# Mutating a minibinder against a CopG family protein

The target was a ribbon-helix-helix protein of the CopG family, from Hyphomicrobiales.

Target sequence: MTMETEKFTVNVNKEAMAAIREEARAQGIEASALIQRAIHKLAIDTEWMDKATSTMLKAQYKTIDKFVELSKVLFATGRFDEHFVLTVFQAAMEKPELKAQYERAIGGDAYAVKLPGKTPLNMYLGWYIKNAIGAEPKVDANNQPVRAQVRGEPIQSYTLLRHSGQ

Starting binder: KLSDEEKIEAAVEYGSKLMKKLSNIQAEDFFDFIRGKILKKSPKITSNKLESLLFQSFQFGKDEEVSEEEFEKFKKEFEEFLDKLFNQ

Predicted starting complex, target first:
């Protein structure tokens, strides 16, 4: 996924910002991520941008939402271990509709190794999965994230997770 | 004089531009590298907040990997930028 970004600054009503921060906290994400998504949604819904970009962003956000929903279900049913990111991907591949949605977002086969949009989306998904269940990255003695490397999976590099209740 | 938050944002922006010059796999490794270096310089920011800033600025780049020598050069460039930034 190769997208250029632009930074801007805006003053926002104080009560509105407080409400946004509370909602972001409830979702386990940062307020800036919630705001960014809202801005993208505005551009998508109004059809102000070209259809190819709009379709791609829509597919990515829909995939994120579906993986977050699945993450919450899997966690609630006790499916957590340090490889939870992989567990979510594997469960998603067993659901034909969700697999097809993921493939639309990466622009190709779920198990293809060299798709430009795949690695970026997989990193986003790993981060959203972690946040969906309130997990933390597993870290080594140097406070660096510990990553797993696996073969033959839709995601081949992901952060191991730790949950305070585990 | 830059606040700690402004320094973090500058470091994220510079790191993201360097990531654009790397393959997606190298950029993933570089993401973890710059995350760790920024956290050491500014331990008050939470890991999740820094990751959010990185993802918002994230620019993925090329299909082809740069050489190991070039990859180490980018790491050194980032460290030098970070040192100058936090020694102001």

All structures and outcomes here were predicted by computer, and none was measured in the lab.

## 1. F55→L and S57→N

Predicted binding stayed about the same with F55→L and S57→N, both in the binder's third helix. Leucine kept phenylalanine's hydrophobic contacts with target M123, Y124 and W127, and its backbone gained a hydrogen bond to Y124. Position 57 only grazed target T5 either way. The starting design remained the parent.

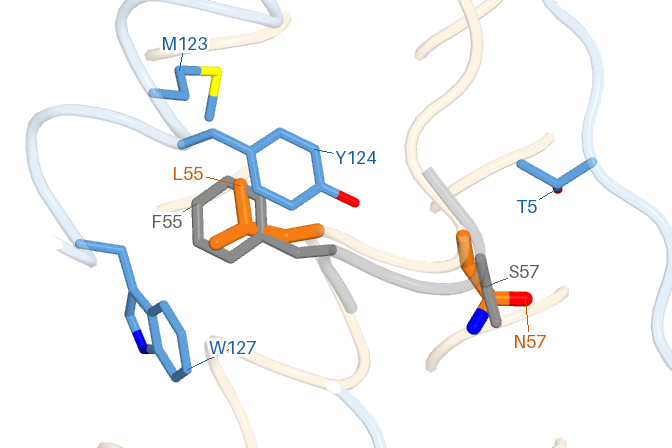
F55→L and S57→N, with old side chains gray, new ones orange, and target T5, M123, Y124 and W127 blue. These views use one predicted model apiece and draw its polar contacts as dashes; the text follows the consensus of the predictions, so the two can differ.

## 2. D29→F and F55→L

Pairing D29→F with F55→L was predicted to strengthen binding, and this mutant became the parent. In helix 2, aspartate 29 had made no lasting contact, whereas phenylalanine lay against target R147 and Q149. Since F55→L had also appeared in a neutral mutant, the new ring plausibly drove the gain, though it was never tested alone.

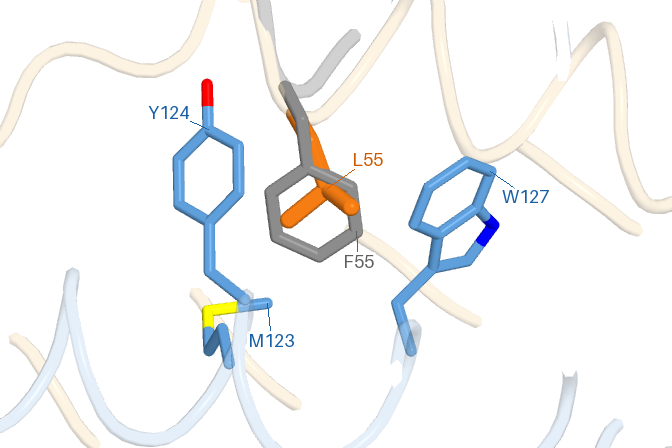
F55→L beside target M123, Y124 and W127.

## 3. F58→L and Q59→H

The loop mutations F58→L and Q59→H made little difference to the score and were not kept. Leucine retained the contact with target M123 and added P120, a reasonable fit for a nonpolar patch. Histidine, like glutamine, hardly reached the target.

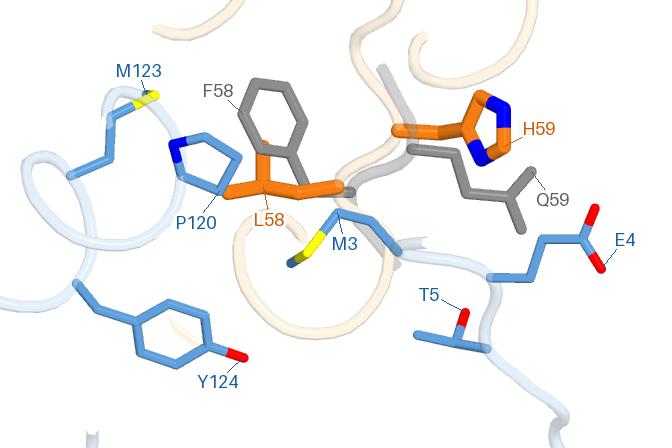
F58→L and Q59→H near target M3, E4, T5, P120 and M123.

## 4. K37→N and N48→Y

With K37→N and N48→Y, predicted binding was much weaker. Binder N48, in helix 3, had hydrogen-bonded to target E30, W127, K130 and N131. The bulkier tyrosine bonded instead to the target backbone from G28 to E30, apparently a poor substitute despite extra packing. Position 37 stayed peripheral.

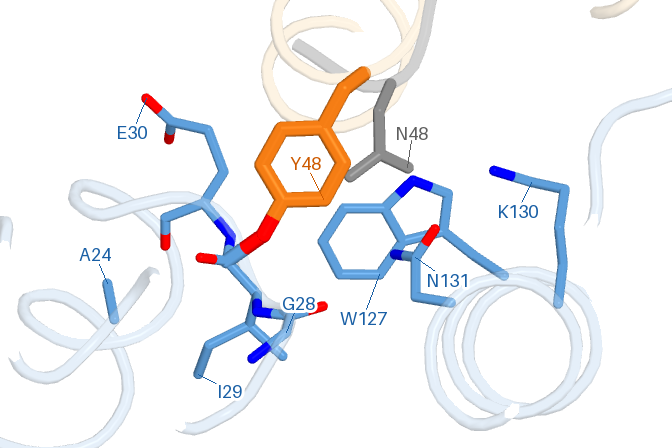
N48→Y among target G28, I29, E30, W127, K130 and N131.

## 5. F33→Q and N48→Q

F33→Q with N48→Q was expected to hurt badly. Glutamine 48 kept an amide, but traded asparagine's network for a hydrogen bond to the backbone of target G28, suggesting that length mattered. Position 33 in helix 2 scarcely met the target before or after.

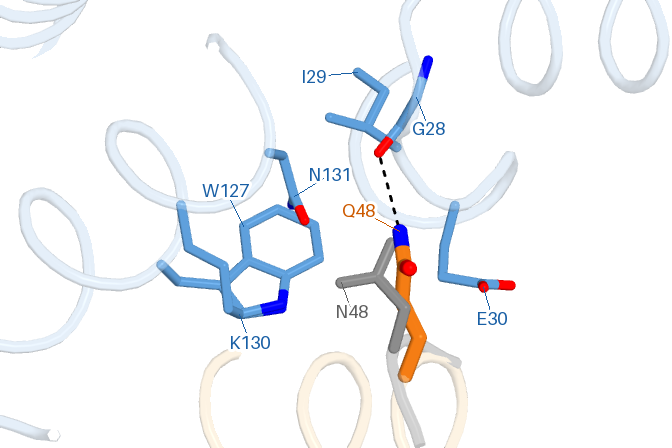
N48→Q with target G28, E30, W127, K130 and N131.

## 6. E28→K and F29→Y

The helix 2 mutant carrying E28→K and F29→Y was far inferior by the score. Glutamate 28 had formed a salt bridge with target R147 and a hydrogen bond with S157. Lysine lost both and put a positive charge beside the arginine, a likely cause of the drop. Tyrosine 29 still lay on target R147 and hydrogen-bonded to Q149.

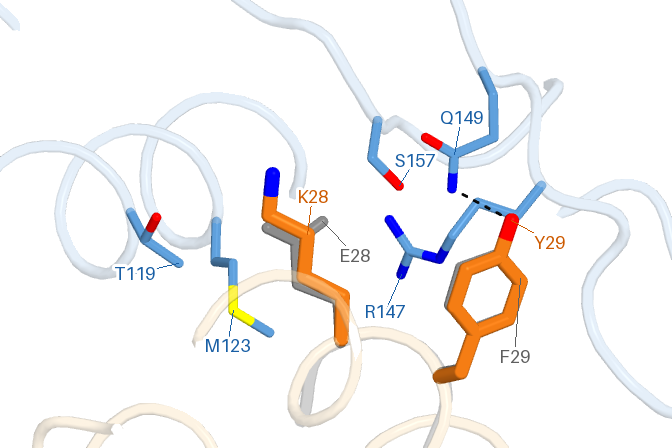
E28→K and F29→Y near target M123, R147, Q149 and S157.

## 7. F31→Y and R35→W

F31→Y and R35→W, both in helix 2, gave stronger predicted binding and were carried forward. Tyrosine rested on target M123 just as phenylalanine had. Tryptophan kept arginine's contact with target P145 and also reached V139. Its broad ring may have covered this nonpolar surface better, but the mutations were not separated.

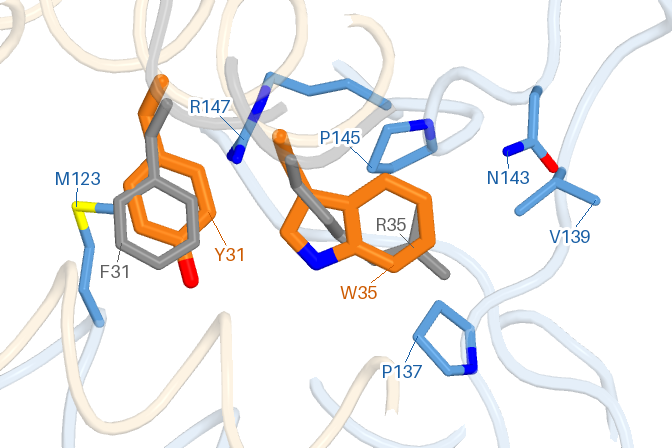
F31→Y and R35→W with target M123, P137, V139 and P145.

## 8. Y31→Q and S52→E

Y31→Q plus S52→E scored level with the parent, which was retained. Glutamine largely let go of target M123. In helix 3, glutamate 52 added hydrogen bonds to target S32 and the A33 backbone, but sat close to the target's negatively charged E30. Gains and costs may have cancelled.

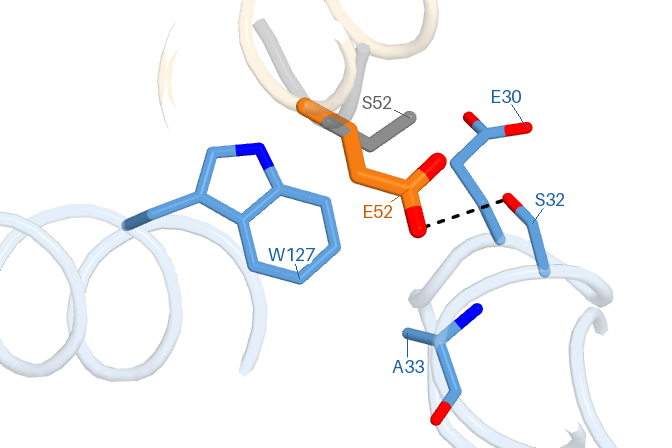
S52→E beside target E30, S32, A33 and W127.

## 9. S47→R and N48→H

S47→R and N48→H were predicted to weaken binding greatly. Arginine reached from helix 3 to hydrogen-bond with target N143, while serine had made little contact. Histidine, however, only brushed target E30 and N131, and losing asparagine's network probably outweighed the new bond.

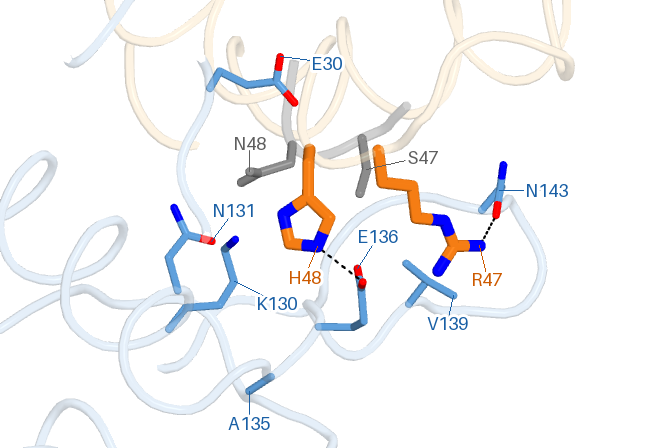
S47→R and N48→H near target E30, K130, N131 and N143.

## 10. I25→V and L55→F

Predicted binding fell sharply with I25→V and the reversion L55→F. Position 25 stayed marginal, and phenylalanine touched the same target residues as leucine, without the backbone hydrogen bond to Y124. Binder N48 also lost its bonds to target E30 and W127. The larger ring may have shifted helix 3, although the opposite swap had been part of a neutral mutant, so the cause is uncertain.

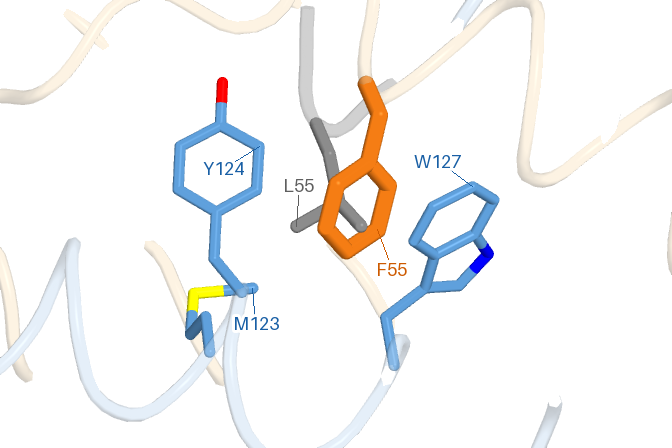
L55→F against target M123, Y124 and W127.

## 11. G36→L and E51→F

G36→L together with E51→F scored far below the parent. Glycine 36 in helix 2 had skimmed target N143 and Q144, while glutamate 51 in helix 3 had hydrogen-bonded to target W127 and paired with K130. Phenylalanine cannot supply that polar chemistry, but the mutant could not be placed reliably on the target, leaving its contacts unknown.

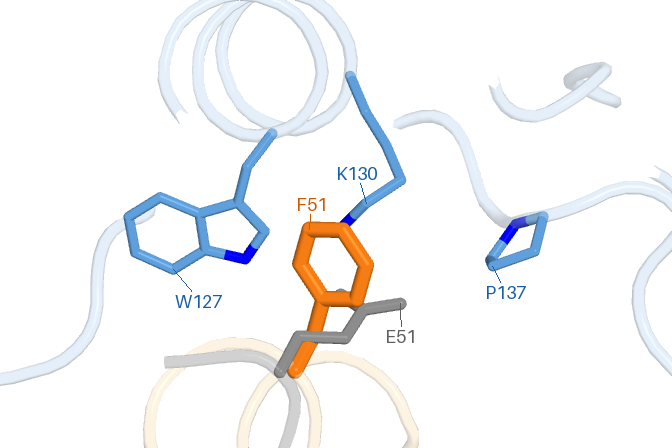
E51→F with target W127, K130 and P137.

## 12. F29→H and D32→L

Combining F29→H and D32→L was expected to hurt severely. Histidine gave up phenylalanine's packing against target R147 and Q149. Leucine touched R147 but could not replace aspartate's salt bridge to it. Either change could have loosened the hold of helix 2 on this arginine.

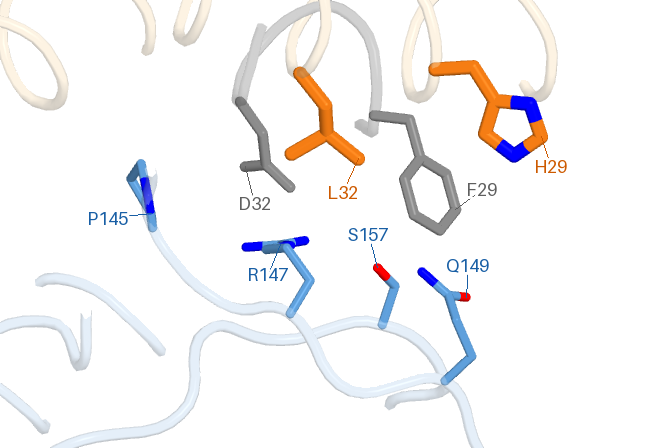
F29→H and D32→L near target P145, R147 and Q149.

## 13. N48→Y and F60→K

N48→Y with F60→K produced weaker predicted binding. Tyrosine again abandoned asparagine's hydrogen bonds, this time for the backbone of target G28. In the binder's loop, phenylalanine 60 had covered target T119, P120 and M123, whereas the charged lysine left that largely nonpolar patch for P116. Both losses may have contributed.

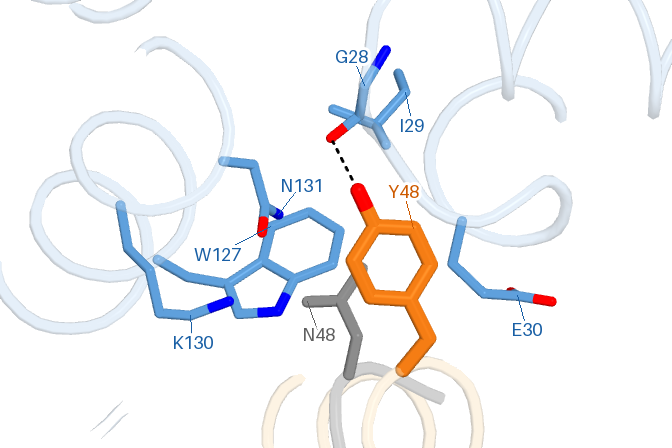
N48→Y beside target G28, I29, E30, W127 and N131.

## 14. N24→D and S52→M

The mutant with N24→D and S52→M was superior by the score and became the parent. Aspartate 24 in helix 2 added a hydrogen bond to the existing contact with target T119. Methionine kept serine's contacts with target E30 and W127 and extended to A33 and Y124. It may have filled this space without the charge repulsion glutamate had brought, though either mutation could explain the gain.

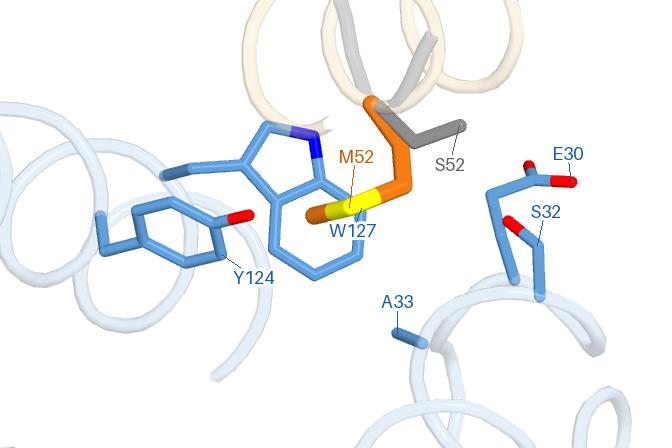
S52→M among target E30, A33, Y124 and W127.

## 15. I25→E and I38→L

I25→E and I38→L left predicted binding essentially unchanged and were set aside. Position 25 lost its faint contact with target Q149 and S157, and position 38 had no stable target partner in either form. These helix 2 sites seemingly had little to lose.

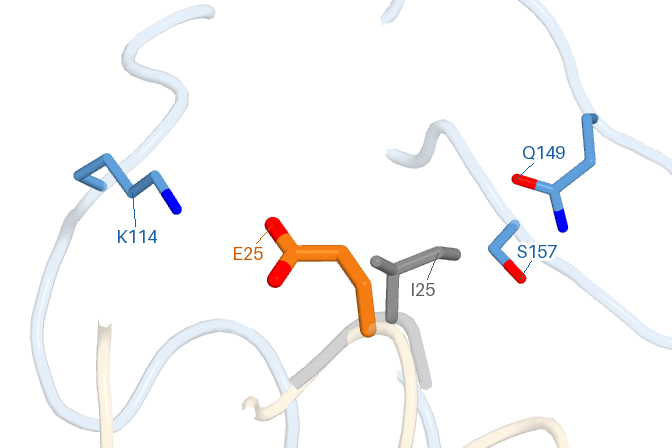
I25→E near target K114, Q149 and S157.

## 16. F33→I and K49→R

F33→I and K49→R were expected neither to help nor to hurt, so the parent stood. Position 33 remained at the fringe near target Q144. In helix 3, arginine leaned on target E30 as lysine had, preserving a long, positive side chain beside an acidic one.

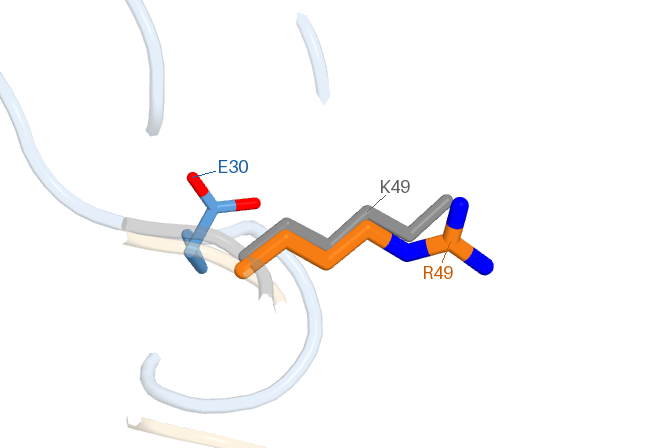
K49→R next to target E30.

## 17. W35→Q and F58→N

Predicted binding was stronger with W35→Q and F58→N, and both were kept. Glutamine gave up most of tryptophan's packing on target P137, V139 and P145, and asparagine lost phenylalanine's contact with target M123. Those losses do not explain the gain. Elsewhere, binder I25 settled against target Q149, and binder E28 and D32 made additional contacts with target R147, so helix 2 may have seated better.

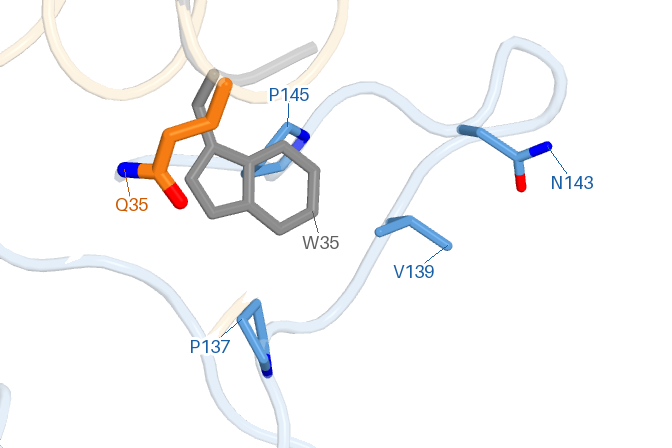
W35→Q with target P137, V139, N143 and P145.

## 18. E28→D and D32→Y

E28→D and D32→Y were predicted to weaken binding by a wide margin. The shorter aspartate 28 formed a salt bridge with target R147 but lost glutamate's reach to T119, M123 and Q156. Tyrosine 32 kept a hydrogen bond to target T159 while giving up that position's salt bridge to R147. Moving the charge pairing along the helix apparently did not compensate.

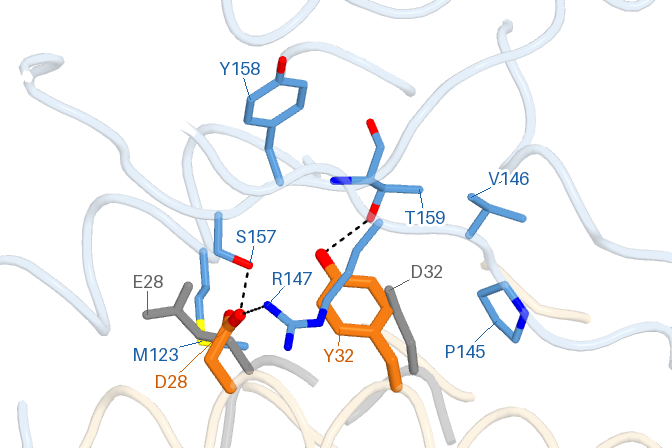
E28→D and D32→Y near target M123, P145, R147, S157 and T159.

## The final design

The best design was mutant 17, with far stronger predicted binding than the start and a confidently modelled interface. It differed from the start by N24→D, D29→F, F31→Y, R35→Q, S52→M, F55→L and F58→N.

Final binder: KLSDEEKIEAAVEYGSKLMKKLSDIQAEFFYDFIQGKILKKSPKITSNKLEMLLLQSNQFGKDEEVSEEEFEKFKKEFEEFLDKLFNQ

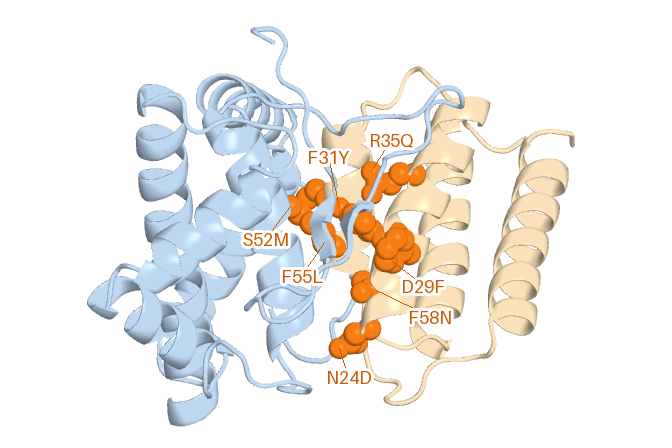
The final complex, with the target pale blue, the binder pale orange and side chains changed from the start as orange spheres.

## What this target wants

On binder helix 2, the predictions favored acidic E28 and D32 and aromatic F29 around target R147, with D24 hydrogen-bonding to target T119. On helix 3, they favored the short amide of N48 amid target E30, W127, K130 and N131, and acidic E51 opposite target K130. Flexible, nonpolar M52 and L55 on the binder covered target Y124 and W127, while loop residue F60 lay over target P120 and M123.

The predictions argued against replacing binder N48, since every mutant that did so scored lower, though each carried another mutation. With the same caveat, they disfavored reversing or shortening the acid at 28, removing the acids at 32 or 51, and putting lysine at 60. More bulk was not always better: the best design had polar amides at 35 and 58 where its parent had aromatic rings.